# Nanobody variants against a plasmid stabilization protein

Target, a plasmid stabilization protein from the Bacteroidota/Chlorobiota group: MKEVQWTETAKKTLQETSDFILELWNSNVNDGFVEQLEYRINQLQNNPELGTAFQNTQIRKLVIHKTVSLFYTNTPKYIKLLVIWDNRQNSDKLLDKLTDANKR

Starting nanobody, numbered sequentially along the chain: QVQLQESGGGLVQAGGSLRLSCAASGRTSILSAMGWYRQAPGKEREFVATINIVGRTKYADSVKGRFTISRDNAKNTVYLQMNSLKPEDTAVYYCAAPEEFSFRPSVSPSAYDYWGQGTQVTVSS

A model of the two together, with the target as the first chain:
Amino acid sequence: MKEVQWTETAKKTLQETSDFILELWNSNVNDGFVEQLEYRINQLQNNPELGTAFQNTQIRKLVIHKTVSLFYTNTPKYIKLLVIWDNRQNSDKLLDKLTDANKR
Amino acid sequence: QVQLQESGGGLVQAGGSLRLSCAASGRTSILSAMGWYRQAPGKEREFVATINIVGRTKYADSVKGRFTISRDNAKNTVYLQMNSLKPEDTAVYYCAAPEEFSFRPSVSPSAYDYWGQGTQVTVSS
Repeated sequence: MKEVQWTETAKKTLQETSDFILELWNSNVNDGFVEQLEYRINQLQNNPELGTAFQNTQIRKLVIHKTVSLFYTNTPKYIKLLVIWDNRQNSDKLLDKLTDANKR
Repeated sequence: QVQLQESGGGLVQAGGSLRLSCAASGRTSILSAMGWYRQAPGKEREFVATINIVGRTKYADSVKGRFTISRDNAKNTVYLQMNSLKPEDTAVYYCAAPEEFSFRPSVSPSAYDYWGQGTQVTVSS
């Protein structure tokens, strides 16, 4: 299984997404999201190419739950998690977050 | 390094309530969890409660229903609301956080890398 690296932007967007789900829905929906996220990350560790290429870049997109997607890159050493994103949000902000996440 | 600072301890009568706070400061990695442990004189440090980055919580059986852990992510602060306090809750309460990311809260103190200095809670009869 390939090792996973959580960027700070991925951690922040995970927290924000979970807070959003808890505010608008409930803890049962949040638990479902988290369980699906864990499952999909495990799948990536066994198949790093599972997501679809994003805008002809090395960034890949994997749908996690309803409108929520995980953006990541497959580097030689690890799977680098970049952003967790609700597709209903402003897409201009997504590109900024992906740029920040790819910085070290 | 992450620094953890507890506050809110004190003396309270049995049946009373206290709210503890743990503020995290320093450079700047988001913590995947924060938790509370306690240690009474002559006893081993024991798990009380933990909350993680996605809001999952775990409680020791001895405090379930009486204590509630919560989190203010904007302030990097975790709270422990302690209700229906008993003399056996008397202890120094420590805040702790892990270095490594995990979705699952851990009750093992070896999973926690950062520790505060502690705050005394004394419950009188």

All structures and effects on binding below were computed, so they are plausible estimates and not measurements.

## Arg56→Lys

With Arg56→Lys, the binder was predicted to hold the target about as firmly as the starting design did. Arg56, in CDR2, had formed salt bridges with target Asp31 and Glu38 and rested against target Val34. Lysine kept the positive charge but only grazed Asp31. Losing these contacts at no evident cost suggested that they contributed little. The starting design remained the running best.

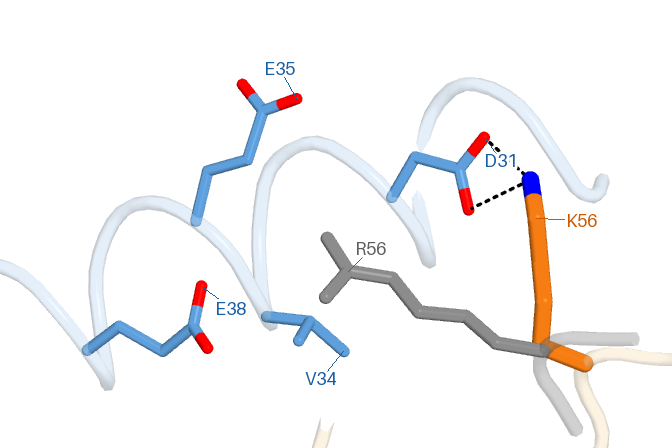
Arg56→Lys, with the old side chain in gray, the new one in orange, and target Asp31, Val34, Glu35 and Glu38 in blue. Here and below, any dashes link polar atoms that lie close in one sampled model; the text follows the consensus of the predictions, so the two can differ.

## Ser102→Thr

With Ser102→Thr in place, predicted binding was stronger than for the running best. Neither side chain at this CDR3 position made a lasting contact with the target. Elsewhere, binder Ile30 gained a backbone hydrogen bond to target Lys11, and binder Arg104 gained a salt bridge with target Glu38. Threonine keeps the hydroxyl and adds a methyl branch that restricts the backbone, so it may have steadied the loop between binder Phe101 and Phe103, both of which lay against the target. The mutation was carried forward.

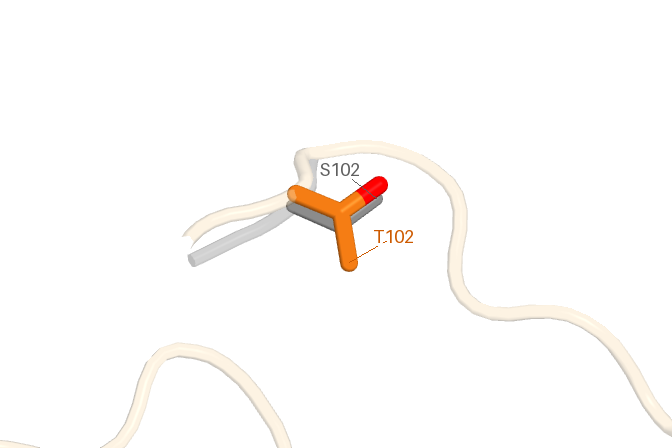
Ser102→Thr, with no target residue near enough to be drawn.

## Ile30→Ser

With Ile30→Ser, the variant ranked far below the running best in predicted binding. Ile30, in CDR1, had made backbone hydrogen bonds to target Glu8 and Lys11 and had lain against target Lys11 and Lys12. The serine variant could not be placed reliably on the target. Lysine has a long hydrocarbon stem beneath its charge, and a small polar serine was probably unable to cover those stems as isoleucine had. Ile30 was kept.

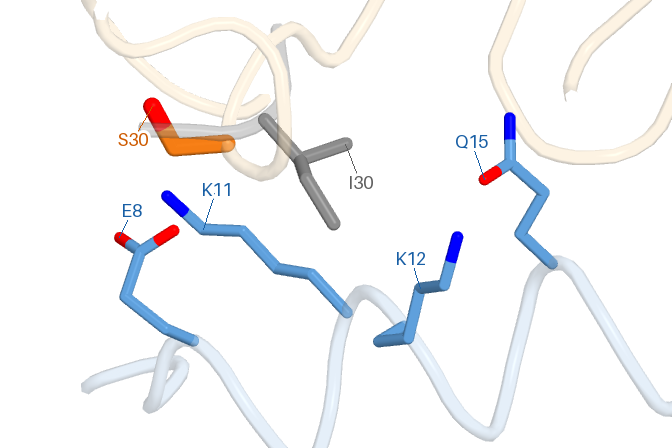
Ile30→Ser beside target Glu8, Lys11, Lys12 and Gln15.

## Ser32→Ala

Carrying Ser32→Ala, the binder was expected to attach less firmly than the running best. This CDR1 residue had no stable target contact before or after, but nearby binder Ile30 lost its backbone hydrogen bond to target Lys11. Since the mutation removed only a hydroxyl, that group may have helped hold the loop in position. The variant was set aside.

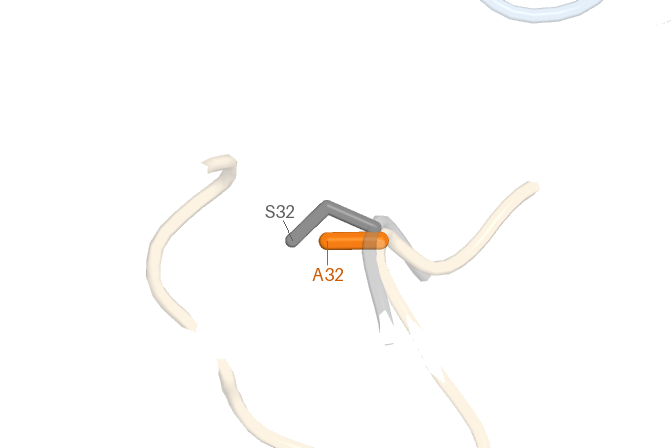
Ser32→Ala, with no target residue within drawing range.

## Val54→Trp

With Val54→Trp, the modelled binder held the target far less firmly. Val54, in CDR2, had nestled among target Leu14, Ser18 and Val34, with backbone hydrogen bonds to target Ser18 and Asn30. No trustworthy binding arrangement emerged for the tryptophan variant. Although the site was largely nonpolar, the indole was probably too bulky for a spot where the loop backbone came so close to the target. Valine was retained.

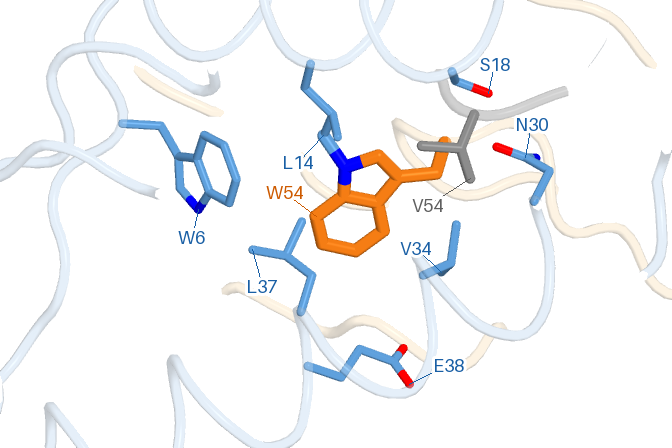
Val54→Trp among target residues including Leu14, Ser18, Asn30 and Val34.

## Phe101→Tyr

With Phe101→Tyr in place, computed binding was far weaker than for the running best. Phe101, in CDR3, had pressed against target Trp6, Lys11 and Leu14, whereas the position of the tyrosine variant on the target was uncertain. The only added group was a hydroxyl at the tip of the ring. It may have lacked room, or been forced to shed water without finding a hydrogen-bond partner. The mutation was dropped.

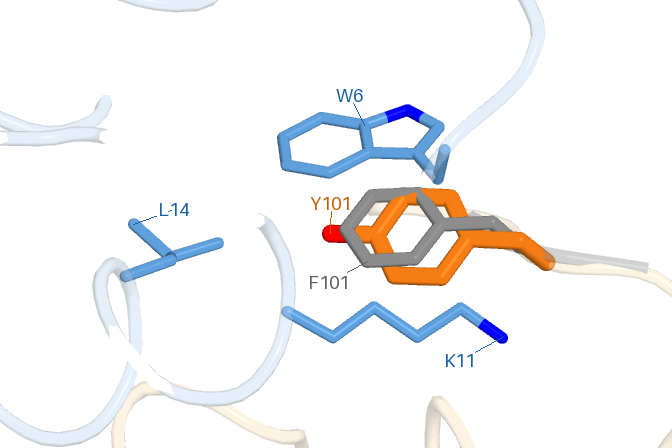
Phe101→Tyr with target Trp6, Lys11 and Leu14.

## Ile53→Phe

With Ile53→Phe, the variant was predicted to rank below the running best as a binder. Ile53, in CDR2, had touched target Lys11, Leu14 and Gln15 along one helix. Phenylalanine kept only the packing against Leu14, although it made a backbone hydrogen bond to Gln15. Binder Ile30 also lost its backbone hydrogen bond to target Lys11, and binder Phe101 lost contact with target Leu14. The larger, rigid ring seemed to have displaced its neighbors, and Ile53 stayed.

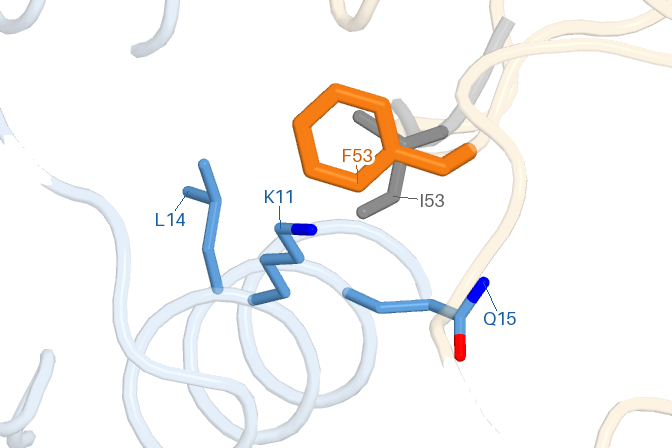
Ile53→Phe next to target Lys11, Leu14 and Gln15.

## Phe103→Arg

Carrying Phe103→Arg, the binder was expected to attach far less firmly. Phe103, in CDR3, had sat among target Trp6, Leu14, Val34, Leu37 and Glu38. The arginine variant gave no dependable model of the complex. Arginine could in principle pair with Glu38, but the rest of this patch was hydrophobic, and burying a charge there would probably cost more than the pairing returned. The running best was unchanged.

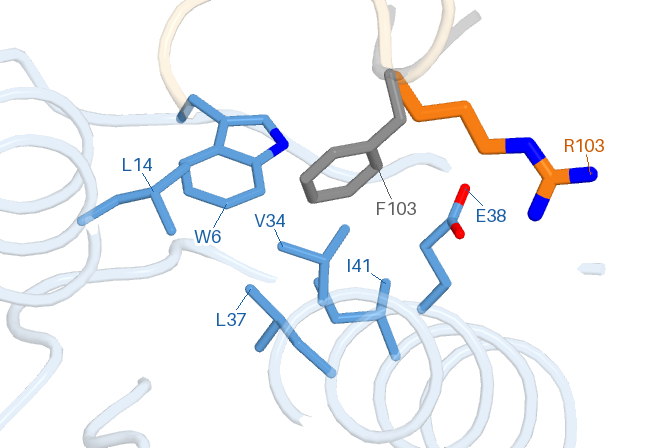
Phe103→Arg, with the variant overlaid on the earlier design's pose, among target Trp6, Leu14, Val34, Leu37, Glu38 and Ile41.

## Pro98→Arg

With Pro98→Arg, the binder was predicted to hold the target far more firmly. Neither proline nor arginine at this CDR3 position had a persistent target contact, so the effect appeared to be indirect. Binder Glu99 gained a backbone hydrogen bond to target Lys11, and binder Phe103 reached target Ile41 while leaving target Leu14. Binder Arg56 lost its salt bridge with target Asp31.

Proline constrains the backbone and has no amide hydrogen, so replacing it may have let the loop settle more favorably. This variant could not separate the removal of proline from the addition of arginine. It became the running best, now carrying Pro98→Arg/Ser102→Thr.

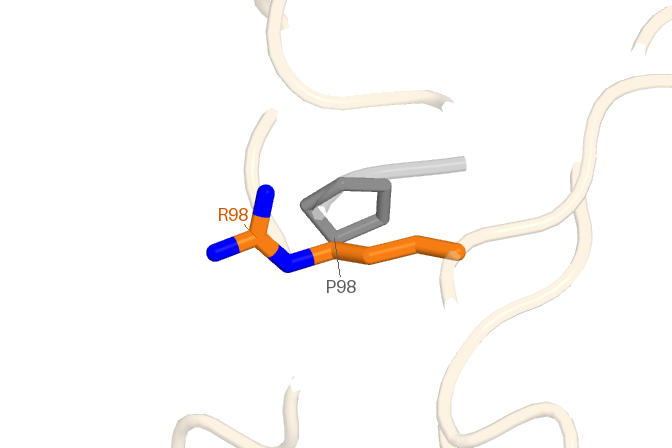
Pro98→Arg, with no target residue close enough to appear.

## Arg104→Asp

With Arg104→Asp in place, predicted binding was about the same as for the running best. Arg104, in CDR3, had formed a salt bridge with target Glu38, and aspartate instead put a negative charge near that glutamate. The tolerance of a charge reversal suggested that the pair mattered little, perhaps because water screened it. The mutation was not adopted.

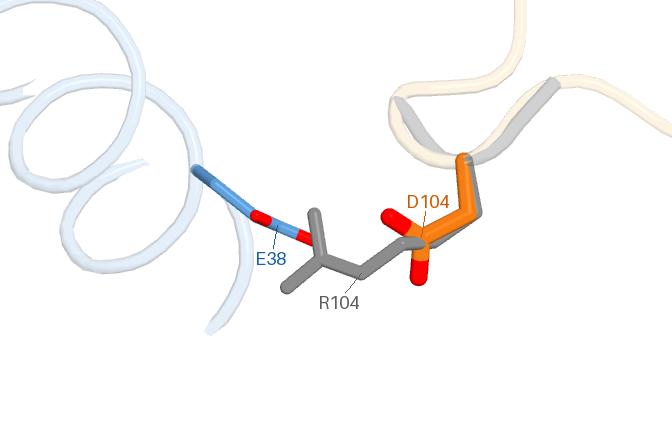
Arg104→Asp near target Glu38.

## Ser32→Asn

With Ser32→Asn, the variant fell far below the running best in predicted binding. Binder Ser32 now brushed target Lys11, while asparagine made no lasting target contact. That small difference did not explain so large a drop. Taken with the alanine variant, it hinted that CDR1 needed serine's particular size and hydroxyl, for which another polar group was no substitute. Serine was kept.

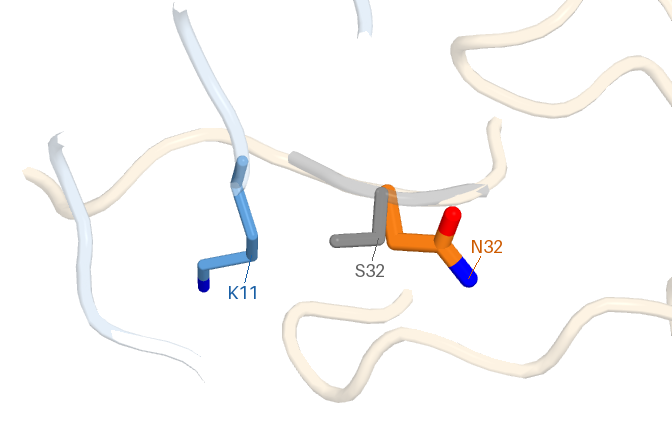
Ser32→Asn alongside target Lys11.

## Ala111→Ser

Carrying Ala111→Ser, the binder was expected to attach with about equal firmness. This residue lay late in CDR3 and had no stable contact with the target as either alanine or serine. A small polar addition away from the contact surface appeared to be neutral, and it was not carried forward.

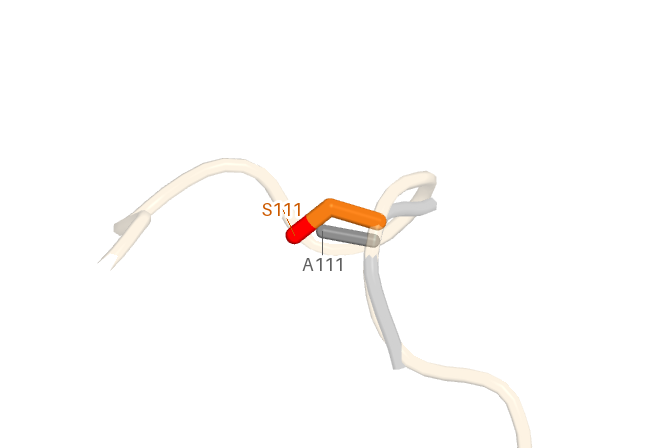
Ala111→Ser, with no target residue near enough to show.

## Ser29→Met

With Ser29→Met, the modelled binder held the target about as firmly as the running best. Ser29, in CDR1, had been hydrogen-bonded to target Glu8 in the starting design but only skimmed it in the running best. Methionine did likewise, its longer nonpolar chain apparently finding nothing more to cover at this edge of the interface. Ser29 stayed.

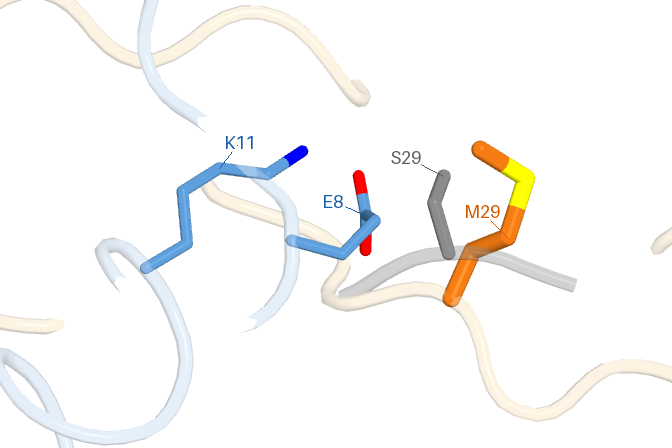
Ser29→Met with target Glu8 and Lys11.

## Phe103→Pro

With Phe103→Pro in place, computed binding was far weaker than for the running best. The binder's phenyl ring had contacted target Trp6, Val34, Leu37, Glu38 and Ile41, of which proline reached only Glu38. Binder Ile53 also lost its packing against target Leu14. Proline was probably too short to fill the patch and may have bent CDR3 as well. Together with the arginine variant, this pointed to a need for a large hydrophobic side chain, and Phe103 was retained.

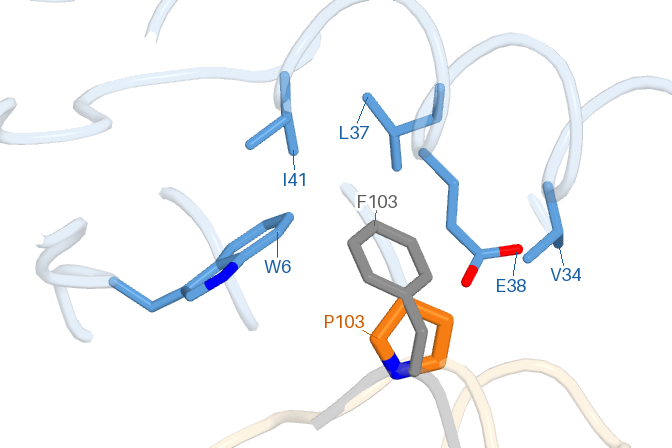
Phe103→Pro among target Trp6, Val34, Leu37, Glu38 and Ile41.

## Arg104→Ser

With Arg104→Ser, the variant was predicted to rank alongside the running best as a binder. The salt bridge with target Glu38 disappeared, and serine made no lasting contact in its place. Positive, negative and neutral side chains had now performed alike here, so this bridge was unlikely to explain the earlier gain from Ser102→Thr. The running best stood.

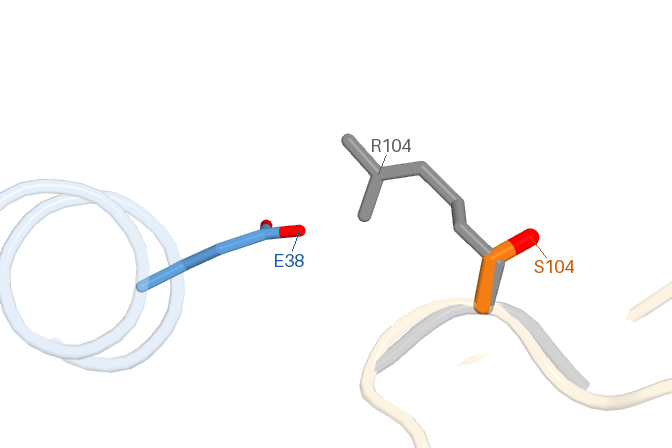
Arg104→Ser beside target Glu38.

## Ser32→Phe

Carrying Ser32→Phe, the binder was expected to attach less firmly. Where serine had only grazed target Lys11, phenylalanine lay against both target Trp6 and Lys11. Binder Phe103 regained target Leu14, and binder Arg56 switched its salt bridge from target Glu38 to Asp31. However, backbone hydrogen bonds were lost between binder Ile30 and target Glu8, and between binder Glu99 and target Lys11. The ring may have won its contacts by pushing CDR1 and CDR3 out of position. The mutation was not kept.

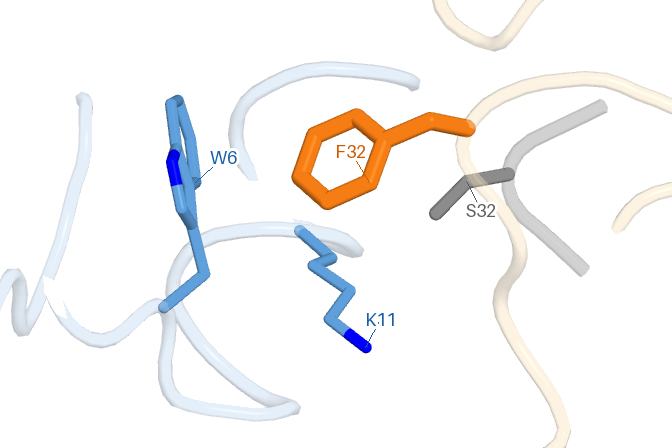
Ser32→Phe with target Trp6 and Lys11.

## The final design

The best design overall carried Pro98→Arg/Ser102→Thr and ranked far above the starting nanobody in predicted binding. Its interface was modelled with confidence.

Final sequence: QVQLQESGGGLVQAGGSLRLSCAASGRTSILSAMGWYRQAPGKEREFVATINIVGRTKYADSVKGRFTISRDNAKNTVYLQMNSLKPEDTAVYYCAAREEFTFRPSVSPSAYDYWGQGTQVTVSS

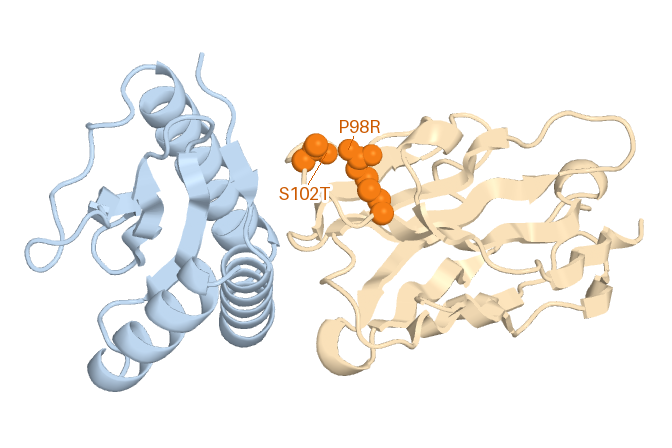
The whole final complex, with the target in pale blue, the binder in pale orange, and the side chains from Pro98→Arg/Ser102→Thr as orange spheres.

## What this target wants from a binder

The predictions favored closely fitted hydrophobic side chains. Binder Phe101 and Phe103 together covered the patch formed by target Trp6, Leu14, Val34, Leu37 and Ile41. Branched aliphatic residues suited binder positions 30, 53 and 54, along the target helix running from Glu8 to Ser18. Backbone hydrogen bonds from binder Ile30, Val54 and Glu99 accompanied this packing. Binder framework residue Asn73 was hydrogen-bonded to target Gln15 and Asp19, although its importance was not tested.

Residues with little or no direct contact also mattered. The predictions preferred Arg98 and Thr102 in the binder, probably for their effect on the shape of CDR3, and Ser32 over every replacement tried. The salt bridges of binder Arg56 and Arg104 appeared individually dispensable, and binder positions 29 and 111 tolerated the mutations made there.

The changes to avoid, by these predictions, were a small polar residue at binder position 30, aromatic bulk at 32, 53 or 54, a ring hydroxyl at 101, and arginine or proline in place of Phe103.